Client: An aspartate between two isoleucines sits on a strand in this binding site, with helices nearby. The target is a peptidase from Acinetobacter, possibly just one domain of it, and the binder is an 80-residue minibinder.

Target: MKLGLHLYSDELRFEVHLTDSALHLIHLHRQFADAQKAEACGIIIGEIRSKSLRVIDISSPADDDERTIYSFHRKSTKHQSYLNKVHEISNGILQYIGEWHTHPEPQPRPSNCDYQGWSQLISNGKFNELPKLLWIAGNKSYKEDWFSLLLNKKYYALRVYEGDTL

Starting binder: MKKFAFLFEEEGINFLLTFLFLSEEDFPEEMKDIKEEVKEIVKKLDNGEPISEEELEKLKKIAKKYKGKLKKYFKKLLNQ

In silico complex, binder last:
Amino acid sequence: MKLGLHLYSDELRFEVHLTDSALHLIHLHRQFADAQKAEACGIIIGEIRSKSLRVIDISSPADDDERTIYSFHRKSTKHQSYLNKVHEISNGILQYIGEWHTHPEPQPRPSNCDYQGWSQLISNGKFNELPKLLWIAGNKSYKEDWFSLLLNKKYYALRVYEGDTL
Amino acid sequence: MKKFAFLFEEEGINFLLTFLFLSEEDFPEEMKDIKEEVKEIVKKLDNGEPISEEELEKLKKIAKKYKGKLKKYFKKLLNQ
């Protein structure tokens, strides 16, 4: 039936496959219009291949993250602890591959605070050799979400395509 | 008392949804009851409908009920 969602960077010739499990996990956290709930955040977890990422899992917001309807600060050590657990369970197959968070509007765009947060991750030296997925989930569906790859301090657009592989 | 055990219970929904939506095979016999327990929530997820906090709590309860089996099959799905 559903086979997930495929994103592609023409500039990098690099694919991102969002599995149905990843799509549904993010959907649980969307700030739907009637909920007034805080922005959710976490890391993206999946498989790394030479020309692609396969998104399988995410970490969930933790109680000690700082979150409001319009902002978040992912500070909890529970995200790293969860990553360590699933990395071990998968014999190293599942790895850190990106960052996600929600916005309360239907067509999200990164704020200055979002760029500053990602810049701090870059400054820590974790992400210079492999593309990382950035996913901002709006209050509707994946069709209106914002996606980018981050590689070597540069942001690369991703386009959604349906149906067959490239 | 370990944070690992506490973390699994809060993240048990992740293992549940991975089991439900990543596997292409039929459900194992010992997990067949999950399908009926989650069917209405799965319909909403497949349709892109909002999920209530009550429905999230139901998923947490189901994930806790099957936690050992979910961990086992999570590993199996990823190492096949």

How does the binder sit?

Consultant: Every structure and outcome here is computed, and nothing about binding has been measured. The binder's first helix runs past the target's Y82, that aspartate, D57, and a helix bearing S21, H24 and L25. Its second helix and the following loop meet the target's H24, H27, L28 and F32, while its third reaches L28 and the area around I89. Each mutant is compared with the incumbent, the best design so far.

Client: Take L7→W with T18→V, both in the binder's first helix. L7 only grazes the target's S81 and Y82, and T18 grazes its S21 and I56. What happens?

Consultant: The mutant scores far above the starting design and becomes the incumbent. W7 lies against the target's K78, S81 and K85, and V18 against its I56 and D57, although binder L17 loses touch with target L28. A broad indole can rest on the hydrocarbon stems of lysines, and valine trades threonine's hydroxyl for a methyl that suits an isoleucine neighbor. Either could explain the gain, and both replacements carry forward.

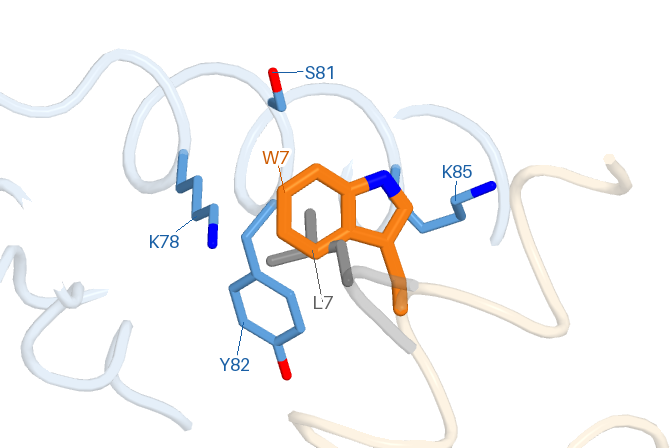
L7→W near the target's K78, S81, Y82 and K85, with the old side chain gray, the new one orange and target residues blue. Only one of the repeated predictions is pictured each time, with dashes for its possible hydrogen bonds; the text counts only contacts that most of the models share.

Client: What about N14→E? This first-helix asparagine rests on the target's L25 and hydrogen-bonds to its D57 and the backbone of I58.

Consultant: It is strongly disfavored by the calculation, which finds no reliable placement for the binder. Asparagine's amide can both donate and accept hydrogen bonds. Glutamate is longer, cannot donate and would bring negative charge close to D57, any of which could spoil the fit.

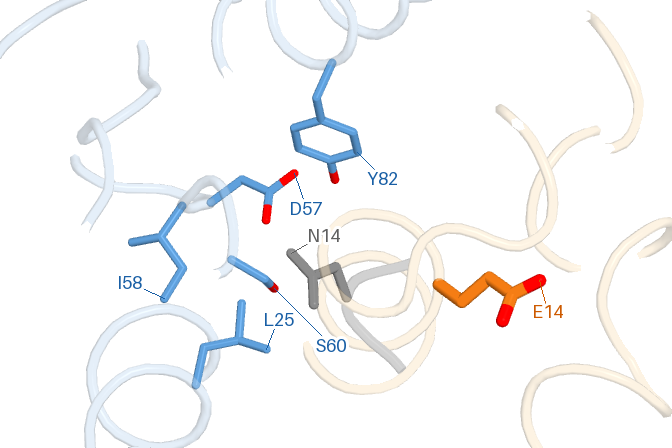
N14→E laid onto the incumbent's pose, beside the target's L25, D57 and I58.

Client: On the same helix, L17 sits against the target's H24 and L25, and L22 just brushes its R54 and I56. How do L17→M and L22→A fare together?

Consultant: They score far below the incumbent, with no dependable pose. Flexible methionine may fill the space less snugly than branched leucine, and alanine removes nonpolar bulk that might support the binder's own fold. I cannot say which matters more.

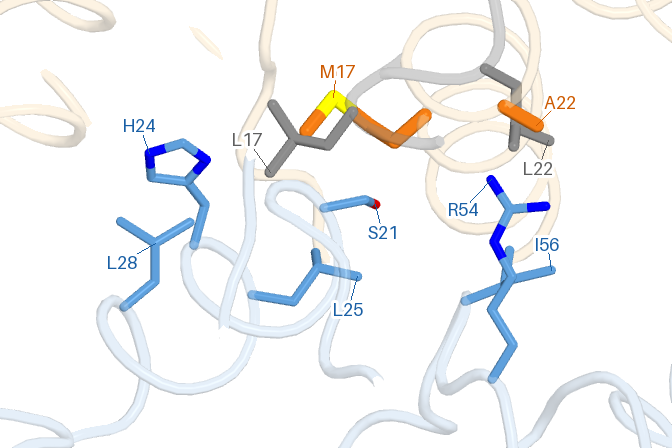
L17→M and L22→A with the target's H24, L25, R54 and I56.

Client: In the binder's second helix, L45 nestles against the target's H24, H27 and L28. What does L45→Y do?

Consultant: It is predicted to diminish binding sharply, and the docking becomes uncertain. Tyrosines can stack with histidines, but this spot seems sized for a compact nonpolar group, so a long ring with a hydroxyl may not fit.

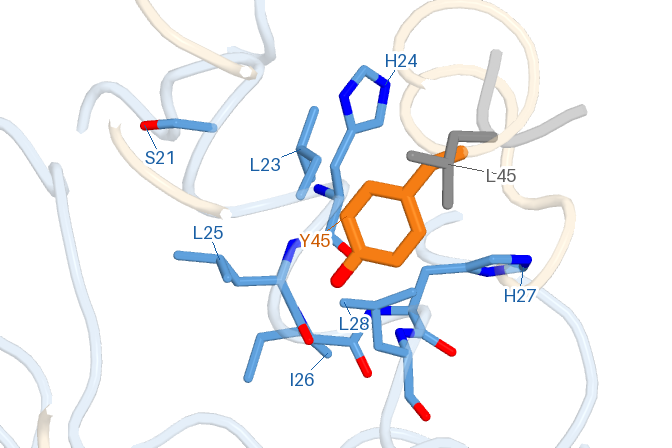
L45→Y overlaid on the incumbent's pose, near the target's H24, H27 and L28.

Client: Suppose L45→K comes with W7→E, changing both that leucine and the tryptophan on the target's K78, S81 and K85.

Consultant: The modelled interface deteriorates badly, leaving no trustworthy arrangement. Glutamate near lysines sounds attractive, but it gives up the ring's broad surface, while K45 would put a charge against the target's nonpolar L28. Either replacement could be responsible.

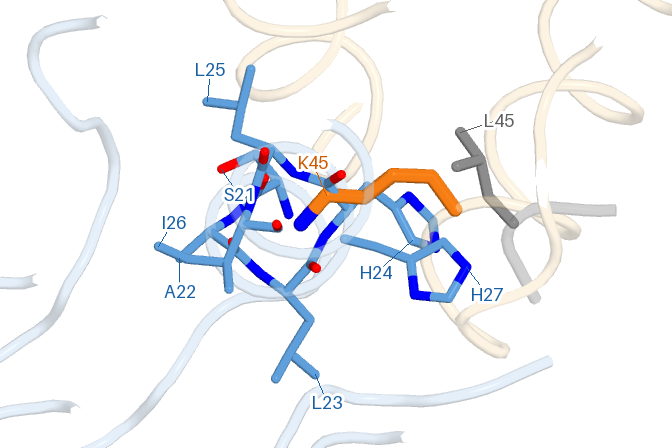
L45→K superimposed on the incumbent's pose, by the target's H24, L25 and H27.

Client: And P50→F? That proline is in the loop after the binder's second helix, touching the target's F32.

Consultant: The calculation heavily disfavors it and cannot place the binder with confidence. Proline restricts the backbone as well as offering a face to an aromatic ring. Phenylalanine may therefore loosen or crowd a loop that also holds the target's H27 through backbone hydrogen bonds.

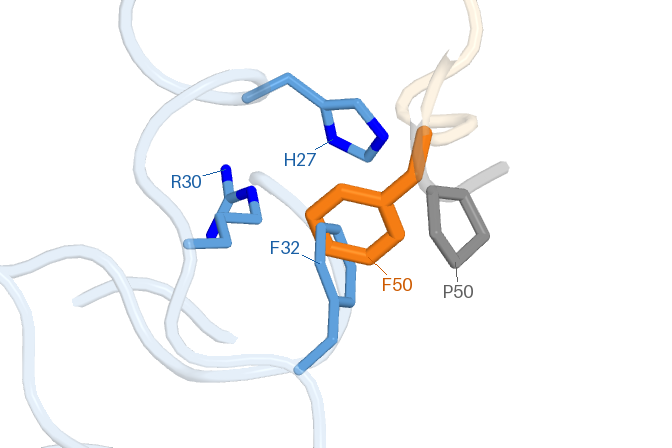
P50→F laid onto the incumbent's pose, near the target's H27, R30 and F32.

Client: Consider F4→N with N14→D. In the incumbent, F4 in the first helix leans on the target's I89, and N14 has its hydrogen bonds to D57 and the I58 backbone.

Consultant: This mutant falls far below the incumbent, and the binder shifts. N4 makes no lasting contact, D14 only skims the target's I58, S60 and Y82, and binder V18 comes off D57. Aspartate keeps asparagine's size but replaces the donor with a charge that plausibly repels D57. The loss of the F4 ring may contribute too.

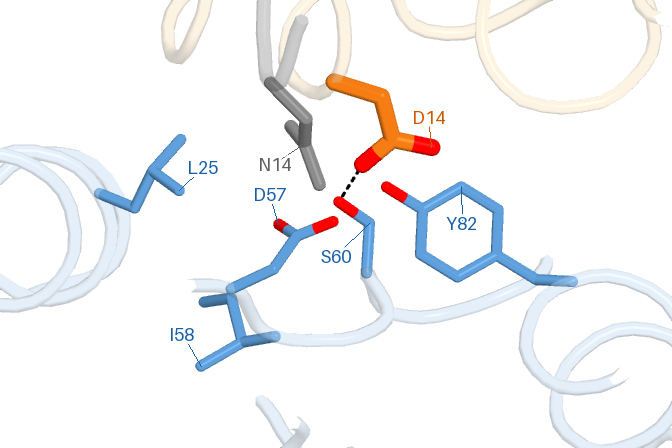
N14→D among the target's L25, D57, I58, S60 and Y82.

Client: What of W7→N and L22→P, where W7 covers the target's K78, S81 and K85, and L22 lightly meets its R54 and I56?

Consultant: Predicted binding diminishes greatly, and no convincing pose emerges. Asparagine offers much less surface than tryptophan, and proline lacks the backbone NH that helical hydrogen bonding uses. Lost packing and a distorted first helix are both possible causes.

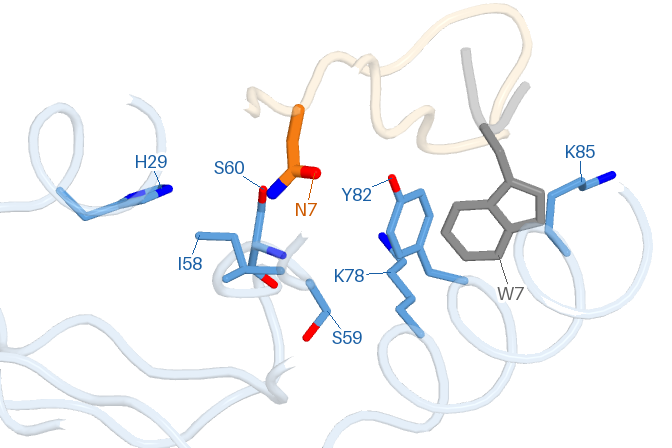
W7→N overlaid on the incumbent's pose, with the target's K78, Y82 and K85.

Client: K3, in the binder's first helix, has no persistent target contact, while L56, in its third, touches the target's L28. How about K3→G plus L56→F?

Consultant: The pair is strongly disfavored, and the binder's position is unresolved. Phenylalanine might crowd the binder's L45, I51 and L59, which also gather around target L28. Glycine tends to weaken helices, though, so the ring alone cannot be blamed.

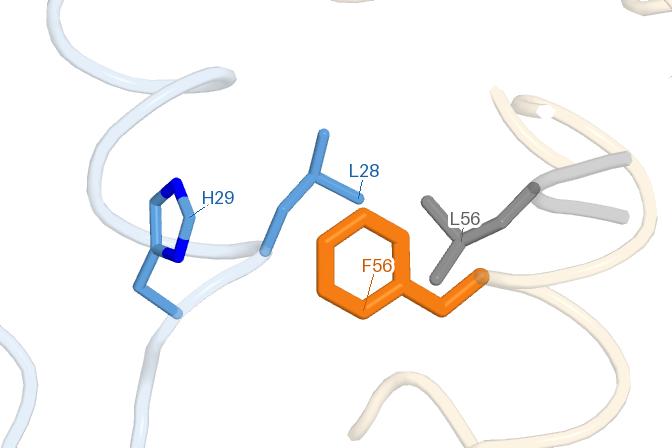
L56→F beside the target's L28 and H29.

Client: What if N14→E is combined with V18→H? N14 bonds to the target's D57 and I58 backbone, and V18 rests on its I56 and D57.

Consultant: That scores far below the incumbent, without a credible pose. Histidine is bulkier and more polar than valine, but N14→E alone already produces such a drop. All we learn about H18 is that it does not compensate.

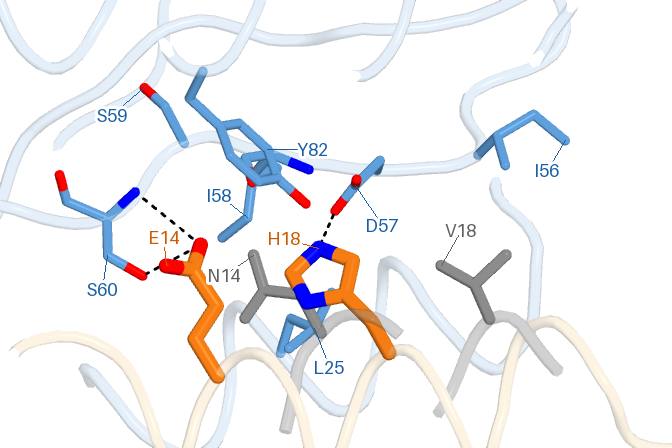
N14→E and V18→H with the target's L25, I56, D57 and I58.

Client: Then N14→Q, at the same position against the target's L25, D57 and I58?

Consultant: The modelled interface deteriorates severely, with no secure placement. Glutamine keeps the neutral amide and adds just one methylene, so charge cannot be the whole story at this position. The hydrogen bonds probably need the amide at precisely asparagine's reach.

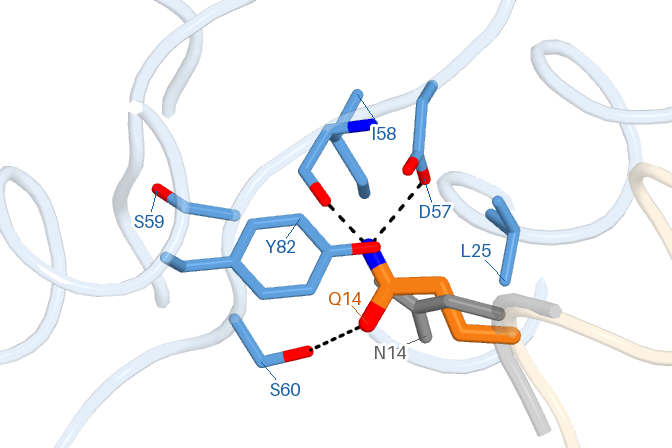
N14→Q near the target's L25, D57, I58 and S60.

Client: D46, in the binder's second helix, hydrogen-bonds to the target's H24, and the backbone of G48, in the loop, bonds to its H27. What comes of D46→E with G48→K?

Consultant: They are predicted to diminish binding substantially. The binder moves, leaving E46 in only faint contact with H24, and K48 with H27. The longer acid may overshoot its partner, or lysine may resist a backbone turn that is easy for glycine.

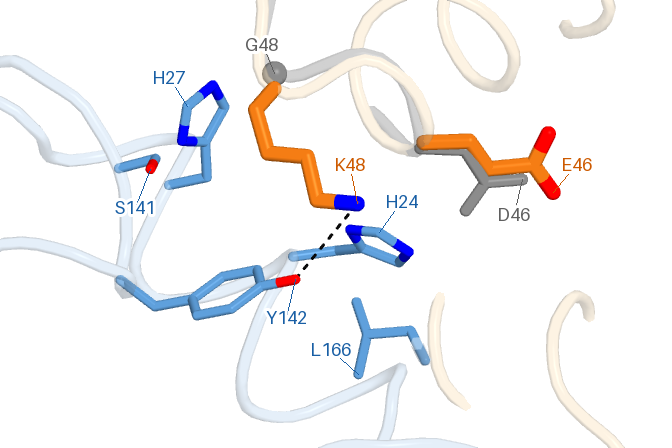
D46→E and G48→K with the target's H24 and H27.

Client: How about F21→T and L78→R? F21, in the binder's first helix, lies on the target's T19, D20 and S21, and L78, in its third, touches S90.

Consultant: The calculation disfavors this mutant by a wide margin and yields no reliable pose. Threonine would cover much less of the target than the ring does, and arginine adds charge near the target's nonpolar I89. Their effects cannot be separated.

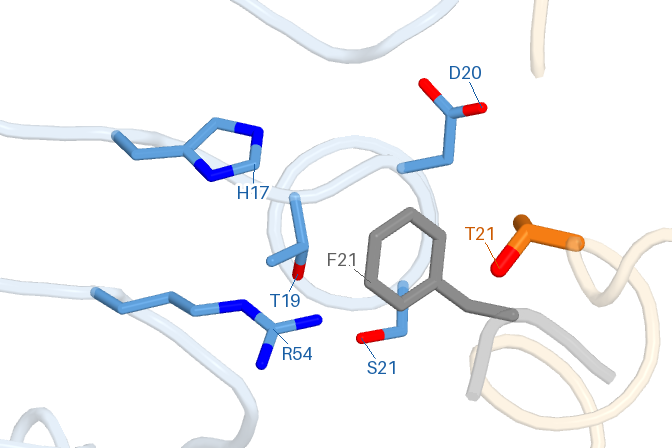
F21→T laid onto the incumbent's pose, by the target's T19, D20 and S21.

Client: And F21→W alone, changing that same ring on the target's T19, D20 and S21?

Consultant: The modelled interface improves, and this mutant becomes the incumbent. W21 keeps contact with T19 and S21, leaves D20, and reaches the target's strand at R54 and I56. The larger ring probably bridges these surfaces, covering the isoleucine and part of the arginine side chain.

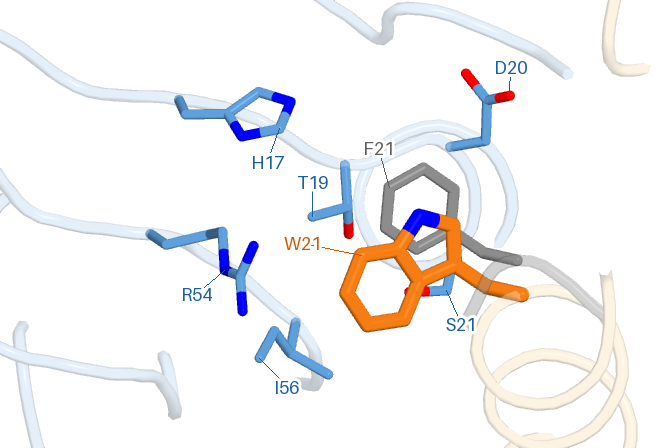
F21→W with the target's T19, D20, S21, R54 and I56.

Client: What does E11→T do? E11, in the binder's first helix, hydrogen-bonds to the target's S60 and lies against its Y82.

Consultant: It scores about level with the incumbent, which stays in place. T11 keeps the Y82 contact but loses the S60 bond, and binder E10 now sits near the like-charged target D63. The S60 bond therefore seems dispensable, perhaps because water can satisfy those groups instead.

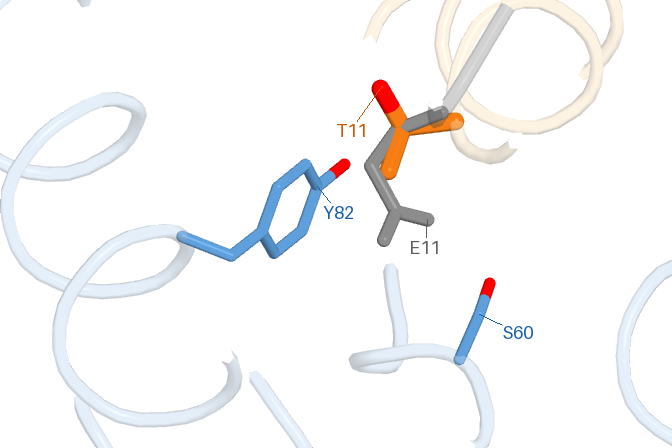
E11→T beside the target's S60 and Y82.

Client: Which design is best overall?

Consultant: The one carrying L7→W, T18→V and F21→W. It scores far above the start, and its interface is predicted with confidence.

Final binder: MKKFAFWFEEEGINFLLVFLWLSEEDFPEEMKDIKEEVKEIVKKLDNGEPISEEELEKLKKIAKKYKGKLKKYFKKLLNQ

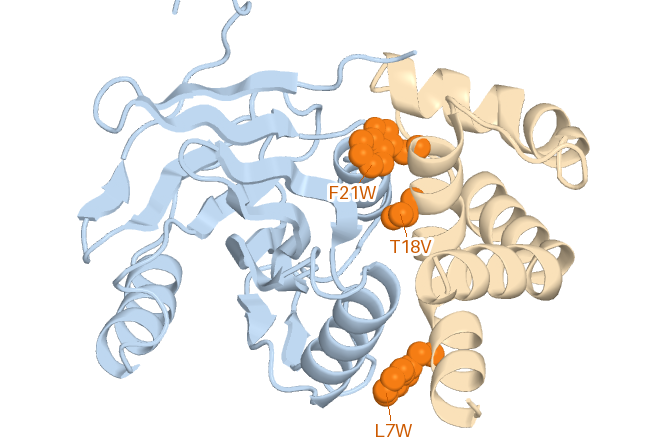
The final complex, with the target pale blue, the binder pale orange and the side chains that differ from the start as orange spheres.

Client: So what does this target want from a binder?

Consultant: The predictions favor a first helix with a short, neutral amide at its center and nonpolar surface on either side. Keep N14 for the target's D57 and I58 backbone, since even glutamine is disfavored. Tryptophan suits binder position 21, spanning the target's T19, S21, R54 and I56. W7 against the target's S81 and K85 and V18 against its I56 are favored as a pair. Position 11 tolerates either glutamate or threonine beside the target's Y82.

Further along, the predictions favor compact L45 against the target's H24, H27 and L28, and P50 against its F32, with aromatic replacements disfavored at both. Binder L17, D46, G48 and L56 are sensible to keep, though the evidence comes only from paired replacements. Avoid acids or extra length at position 14, and be wary of charges on nonpolar patches, proline or glycine inside helices, and changes to the loop that meets the target's H27.